# Nanobody design against a putative PEP-binding protein from Gemmiger

The nanobody covers a largely helical surface of a putative PEP-binding protein from Gemmiger, where charged and nonpolar side chains lie beside a strand and neighbouring loops. All structures and binding outcomes here are computed, not measured.

Target sequence, possibly a single domain: MLLRTCDTRADDDAPWAGETQDRLRGNRLFKPQIRALLRAATDGDLRVVFPMIKDVADWDRCVDEVNTCRDELLAEGRETGSMMLGCVVDMPSAAVMAGDMMEHGAQLMAVDIEDLTRYTLGLVQNPTAAVNQLTNPAVLRLVSGILEQAQEHGAQVYLCGITVAAVDAMPAYLKLGIRTFSAEPAALLPLKKLLMEQEL

Starting nanobody: QVQLQESGGGLVQAGGSLRLSCKASGITVSNSTMTWYRQAPGKERELVALINGKGKLITVDSVKGRFTISRDNVQNTVYLEMNNLKPEDTAVYYCNAIGRTPMVNYWGQGTQVTVSS

Predicted starting complex, target first:
């Protein structure tokens, strides 16, 4: 069961995928979720992204916790499956450190474009203001850097958290090189229609 | 690209010893969880012993004190030392590796261990 994790339905170029919104804390609420995901991964289709990752130390801590949970399940006589691990890029520090996290084994970068914009531009007090700034040059530069690092490391990059209000900004990200977009249900058809109208 | 090659199986008398080896390539044993499993005919595959990337060792009760898992990081190889073997230890023994990330399961082809009375 992929509750809020990246999901690829056909292949690596799928148009959208889910993500995990739960914070990684190593407490009892997080640990049971990780154990459930590890057991569900026996089919080999599971992709998990960790939100609120500030830097490589946060990334390493999350990976170590998942590996500890896996080893405990194995010791209990339970099989675990394969899964891909990655980060939600929801703050500028994660964007800056994305290449280092990929070097430390991050395979997926789910860029939450509205959150990234909000934190990059200091719009925390006005979260809806971020939707008007989704193509701000600073944000585009951060995402371009992630794409360059992903190409070098063979990691996958997609945009996530796309609301209906964000749809009109998405052609700029297609032009930048983003090919996978994960959007809320109400945004899916408008987004698909708009992107199909872009000259390839 | 990841390969696990088991060796060291064979026929042995009860009370005897064998040393199984699992040589890995394409994955680093010191940064992985390495596990020996076994499967007897008509039974489900079961974990026998595990060593993780931090060096933690786990051995199931049925072989505790008789089997020891270890690794050689230079040779990129994991071992299962099997002592005081019993007929119920007869099985195909499999090496399994799961890396720290990506968390992908890799399996060897298995090696037969047969313990005669």
């Amino acid at each position: 069961m992929l509750l809020r994790t990246c999901d690829t339905r056909a292949d690596d170029d799928a148009p959208w995928a889910g993500e995990t919104q739960d914070r990684l804390r190593g407490n009892r609420l997080f640990k049971p979720q990780i154990r459930a995901l590890l057991r569900a991964a026996t089919d080999g289709d599971l992709r998990v992204v960790f939100p609120m990752i500030k830097d490589v130390a946060d990334w390493d801590r999350c990976v170590d916790e998942v590996n500890t949970c896996r080893d405990e399940l194995l010791a209990e006589g339970r099989e675990t499956g394969s899964m891909m691990l990655g980060c939600v890029v929801d703050m500028p520090s994660a964007a800056v450190m994305a290449g280092d996290m990929m070097e430390h084994g991050a395979q997926l970068m789910a860029v939450d474009i509205e959150d990234l914009t909000r934190y990059t531009l200091g719009l925390v007090q006005n979260p809806t203001a971020a939707v008007n700034q989704l193509t701000n040059p600073a944000v585009l530069r951060l995402v371009s850097g992630i794409l360059e690092q992903a190409q070098e490391h063979g990691a996958q990059v997609y945009l996530c958290g796309i609301t209906v209000a964000a749809v009109d900004a998405m052609p700029a990200y297609l032009k930048l090189g983003i090919r996978t977009f994960s959007a809320e249900p109400a945004a899916l058809l408008p987004l698909k229609k708009l992107l199909m109208e872009q000259e390839l | 690209q990841v390969q696990l090659q088991e060796s060291g199986g064979g026929l042995v008398q009860a009370g005897g010893s064998l040393r199984l080896s699992c040589k890995a390539s394409g994955i680093t044993v010191s940064n992985s969880t390495m596990t020996w499993y076994r499967q007897a005919p008509g039974k489900e595959r079961e974990l026998v012993a595990l060593i993780n990337g931090k060096g933690k060792l786990i051995t199931v009760d049925s072989v505790k004190g008789r089997f020891t898992i270890s690794r050689d990081n230079v040779q990129n190889t994991v071992y299962l030392e099997m002592n005081n073997l019993k007929p119920e230890d007869t099985a195909v023994y499999y090496c399994n590796a799961i890396g720290r990330t990506p968390m992908v399961n890799y399996w060897g082809q298995g090696t037969q261990v047969t313990v005669s009375s």

Numbering is sequential along each chain, not an antibody scheme. Every change is in the binder, and each design is compared with the reference, the best design so far.

## 1. T35Y+G99S+P102A

T35 in CDR1 has no steady contact. In CDR3, the G99 backbone hydrogen-bonds to target R70, and P102 rests on target Q107. Together the changes are expected to weaken binding greatly. No reliable bound arrangement emerges, so the cause is unclear, and the starting design remains the reference.

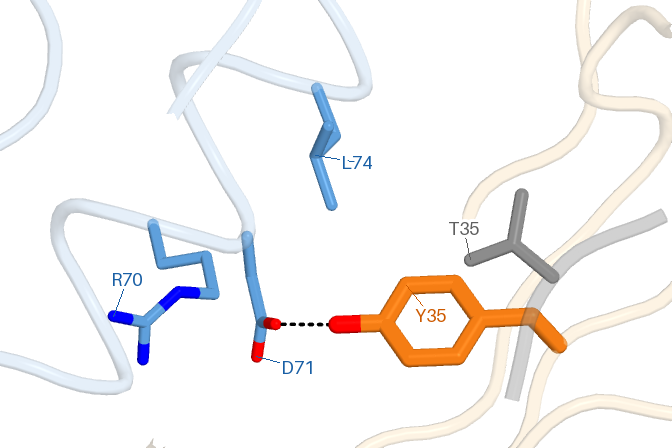
T35Y, with the old side chain gray, the new one orange, and target R70, D71 and L74 blue. The close-ups each come from a single predicted structure, whose polar contacts are dashed; the text follows the consensus of the predictions, so the two can differ.

## 2. G99F

An aromatic ring is added at the glycine whose backbone bonds to target R70. The predicted outcome is a loss of affinity. F99 only grazes target N67 and R70, suggesting that its bulk costs the hydrogen bond without finding a pocket.

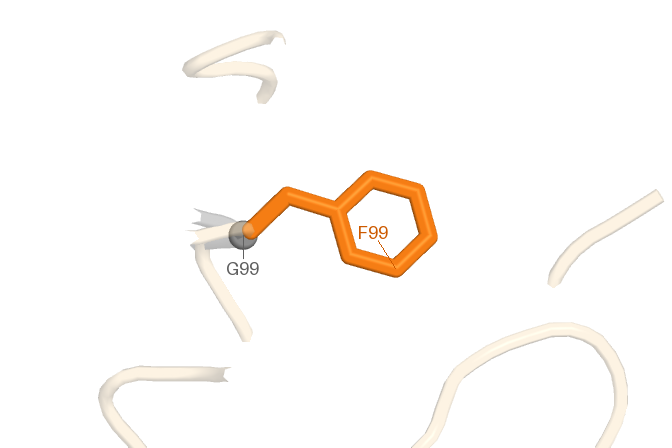
G99F, with no target residue near enough to draw.

## 3. G99P

Proline replaces the same glycine, the partner of target R70. The modelled binder holds on more tightly and becomes the reference. P99 merely brushes target N67, while binder M103 gains packing there and binder T101 and P102 each lose a contact. Proline may help by stiffening CDR3 in a suitable shape.

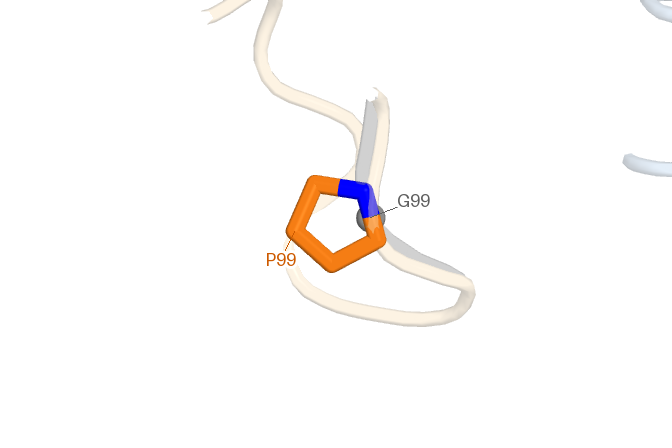
G99P, with no target residue near enough to draw.

## 4. R100E

R100 in CDR3 forms salt bridges with target D60 and D64, packs against V63, and hydrogen-bonds to D60 and N67. R100E is expected to weaken binding sharply. The complex has no dependable pose, plausibly because the two aspartates repel glutamate.

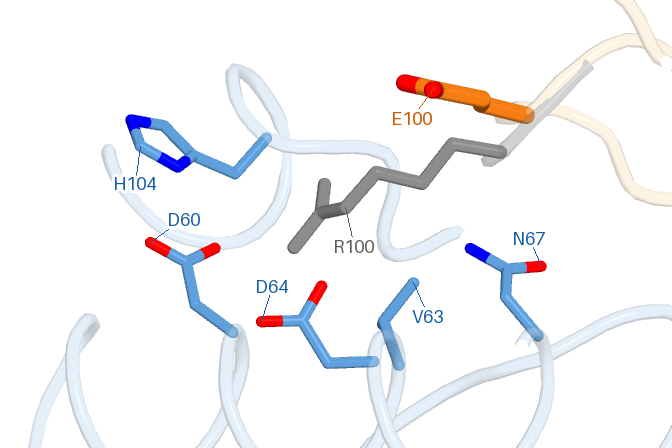
R100E near target D60, V63, D64, N67 and H104.

## 5. T101F

T101 in CDR3 lies against target V63 and G105. The prediction for T101F is a large loss of affinity. The ring sits on target H104 and G105 instead, and binder R100 loses its backbone bond to target N67. Phenylalanine may be too bulky to fit without displacing the loop.

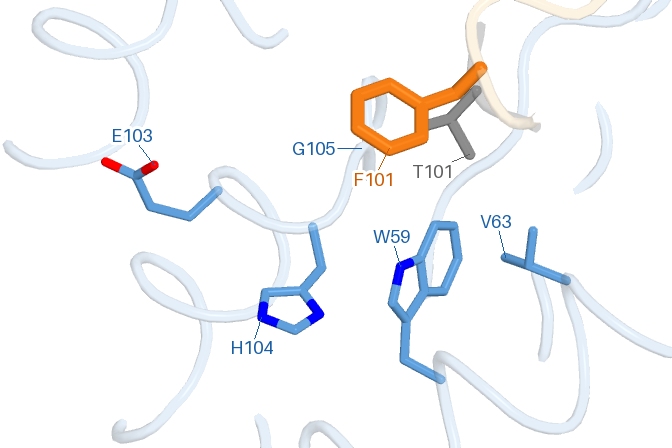
T101F near target W59, V63, H104 and G105.

## 6. M103I

M103 in CDR3 packs against target V66, N67 and L85 and pairs backbones with M83. After M103I, the predicted grip is tighter, making this the reference. I103 keeps the pairing and touches target V66, M83 and L85. Binder T101 and P102 regain their earlier contacts, though T101 leaves target V63 and binder N105 loses a bond to target S82. A branched, less flexible side chain probably suits this nonpolar, strand-like setting.

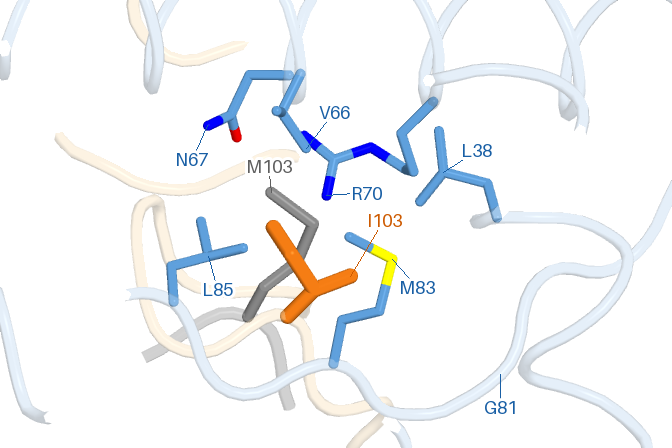
M103I among target L38, V66, R70, M83 and L85.

## 7. I58T+I98S+T101L

I58 in CDR2 touches target A75, I98 in CDR3 packs against target R70, and T101 touches and hydrogen-bonds to target G105. The combination is expected to improve binding and becomes the reference.

T58 stays on A75, the S98 backbone bonds to R70, and L101 covers target V63 and G105. Binder L47 moves from target L74 to A75 and G77, binder L50 gains A75, and binder T33 loses some contact. The binder seems to reseat along the helix, but no single change can be credited.

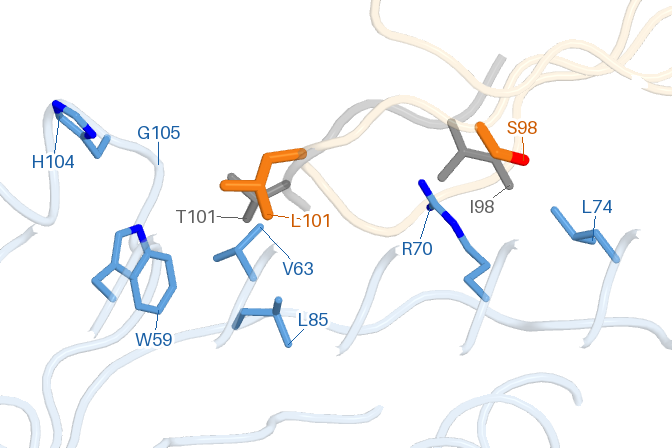
T101L and I98S near target V63, R70, L74 and G105.

## 8. R100N

A short, neutral amide replaces the arginine bridging target D60 and D64. The predicted result is lower affinity. N100 keeps only its contacts with target N67. Binder K54 picks up a salt bridge to D64, apparently too little to replace arginine's network.

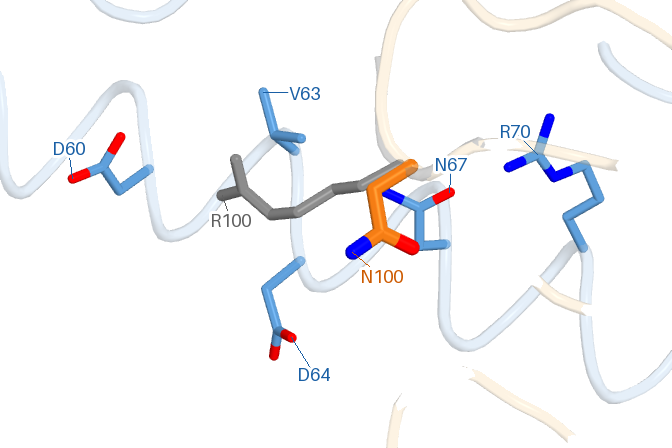
R100N near target D60, V63, D64 and N67.

## 9. N52L+T58Q+L101S

N52 in CDR2 hydrogen-bonds to target D71, T58 touches target A75, and L101 covers target V63 and G105. With all three changed, the modelled binder holds more loosely. Q58 adds a bond to the A75 backbone, but L52 cannot hydrogen-bond to D71, and S101 hardly reaches the target. Either loss could contribute.

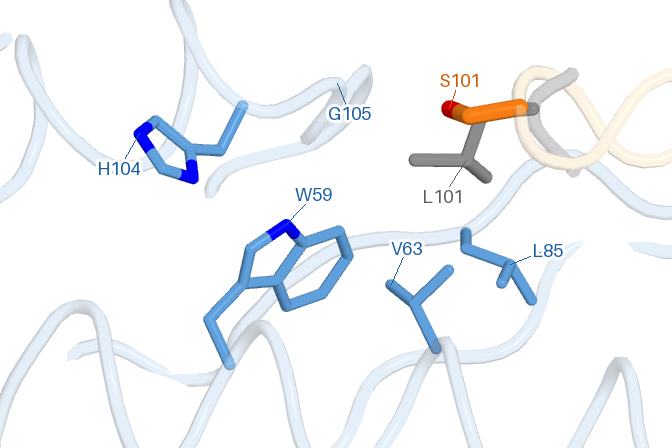
L101S near target W59, V63, H104 and G105.

## 10. T33L

T33 in CDR1 hydrogen-bonds to target D71. T33L is expected to weaken binding greatly. Leucine packs against target L74 instead, and binder L47 and L50 leave target A75. The likely cost is taking a hydroxyl partner away from the aspartate.

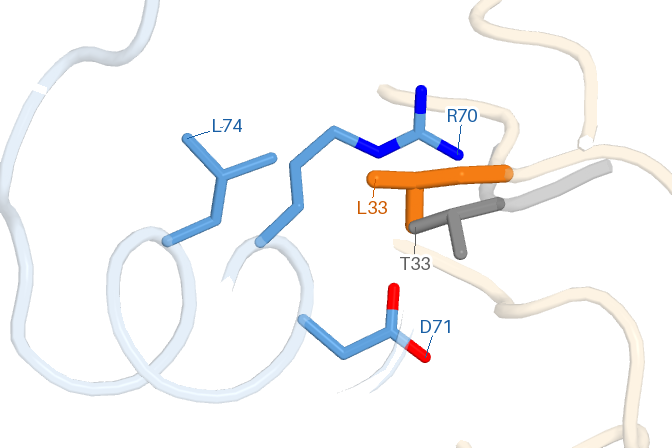
T33L near target R70, D71 and L74.

## 11. S98I+I103F+N105S

The S98 backbone bonds to target R70, and I103 sits among target V66, R70, M83 and L85. N105 in CDR3 bonds to the target T80 backbone. The predicted outcome is a large drop in affinity. F103 additionally reaches target L38 and N67, I98 trades the R70 bond for packing, and S105 bonds to target S82 instead. The lost bonds may matter, but the effects are entangled.

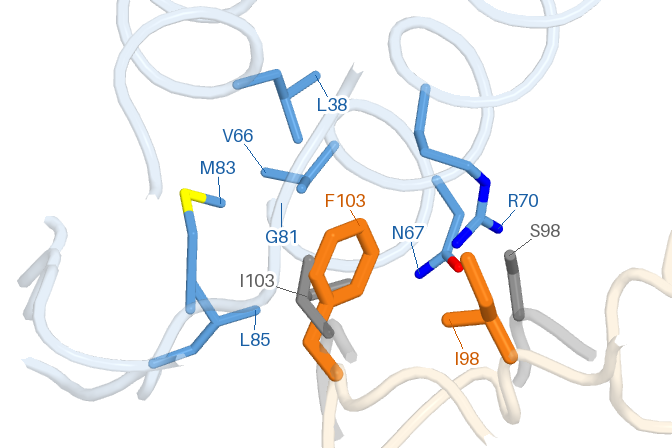
I103F and S98I near target L38, V66, R70, M83 and L85.

## 12. L50T+S98N+I103V

L50 in CDR2 covers target L74 and A75, S98 bonds to target R70, and I103 occupies the nonpolar patch by target M83. The modelled binder holds about as tightly as the reference, which stays. T50 keeps L74, N98 keeps the R70 bond, and V103 keeps the M83 pairing with less packing. New framework contacts from binder Y37 and R45 to target E79 may offset the smaller side chains.

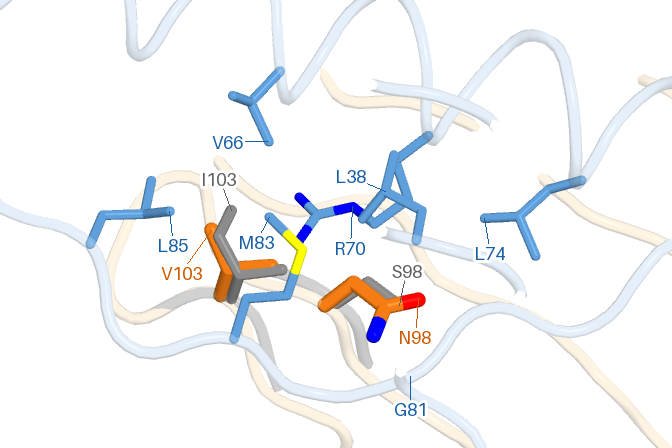
I103V and S98N near target V66, R70, L74, M83 and L85.

## 13. I103D

A carboxylate replaces the isoleucine packed against target V66, R70, M83 and L85. I103D is expected to weaken binding severely. D103 forms a salt bridge with R70 and bonds to the M83 backbone, but the packing disappears, as does binder S98's bond to R70. The ion pair probably cannot repay placing a charge in this greasy patch.

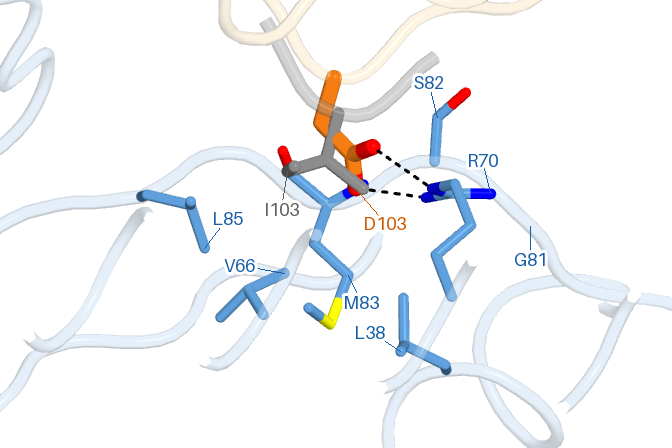
I103D among target V66, R70, M83 and L85.

## 14. S98L

Leucine replaces the serine whose backbone bonds to target R70. The prediction is a loss of affinity. L98 keeps that bond and adds packing on target R70 and L74, while binder L47 and L50 leave target A75. Its bulk may disturb the seating, though the contacts alone do not explain the loss.

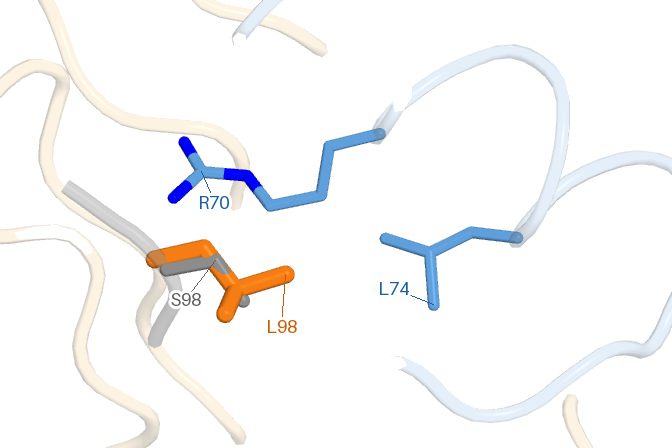
S98L beside target R70 and L74.

## 15. I103F

Phenylalanine alone now replaces the isoleucine on target V66, R70, M83 and L85. The predicted hold is about the same, and the reference stays. F103 keeps the backbone pairing and adds target L38 and N67, so the patch appears to accept a ring without rewarding it. Binder L47 and L50 leave target A75 here too, so that shift need not be costly. Design 11's loss therefore probably involves S98I or N105S.

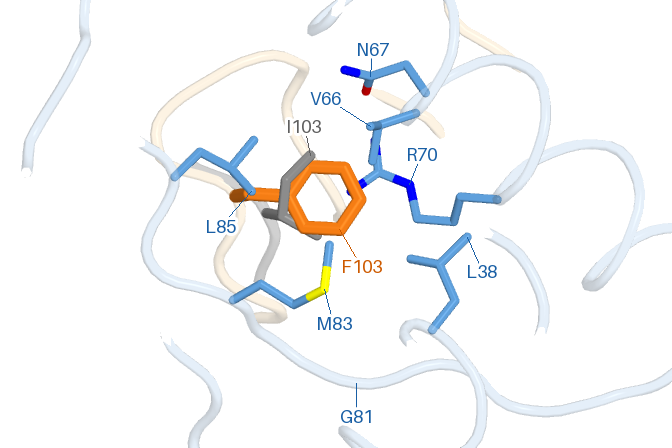
I103F among target L38, V66, N67, M83 and L85.

## 16. S98A+R100K+I103V

S98 bonds to target R70, R100 bridges target D60 and D64, and I103 packs beside target M83. This set is expected to weaken binding greatly. A98 scarcely meets R70, K100 keeps D64 but loses D60, and V103 loses target V66. Since valine is tolerated in design 12, the other two changes are likelier causes, though neither is isolated.

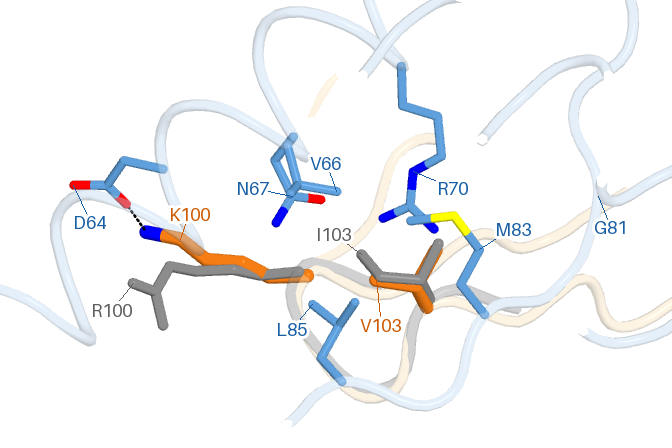
I103V and R100K near target D64, V66, N67, M83 and L85.

## The final design

Design 7 is the best overall, carrying I58T+I98S+G99P+T101L+M103I. It is predicted to bind far better than the start, with a confidently modelled interface.

Final nanobody: QVQLQESGGGLVQAGGSLRLSCKASGITVSNSTMTWYRQAPGKERELVALINGKGKLTTVDSVKGRFTISRDNVQNTVYLEMNNLKPEDTAVYYCNASPRLPIVNYWGQGTQVTVSS

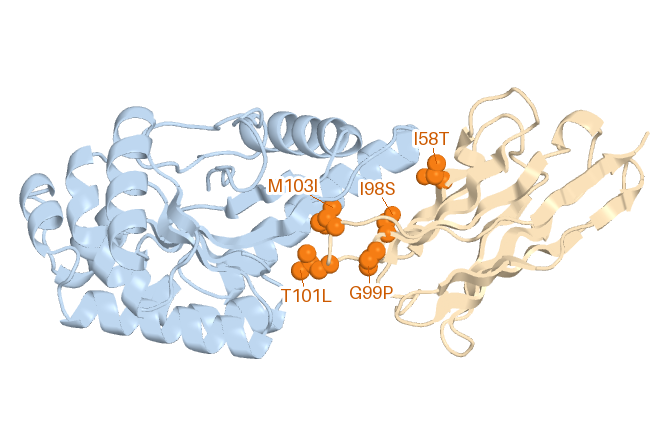
The final complex, with the target pale blue, the binder pale orange, and changed side chains as orange spheres.

## What the target wants

The predictions favor an interface led by CDR3. Binder position 100 prefers arginine, which reaches both target D60 and D64. Position 103 needs a nonpolar side chain against target M83 and L85, with its backbone paired to M83: isoleucine improves on methionine, and phenylalanine does about as well as isoleucine. Proline suits position 99. Serine at 98, by target R70, and leucine at 101, over target V63 and G105, are also favored, though they enter together with T58.

Outside CDR3, the predictions favor polar partners for target D71, namely binder T33 and, less certainly, N52. Binder L47, L50 and T58 cover the target's L74 to G77 stretch, where the exact contacts can vary.

Avoid acidic residues at binder positions 100 and 103, asparagine at 100, phenylalanine at 99 or 101, and leucine at 33 or 98. Extra contacts alone do not reliably raise predicted affinity.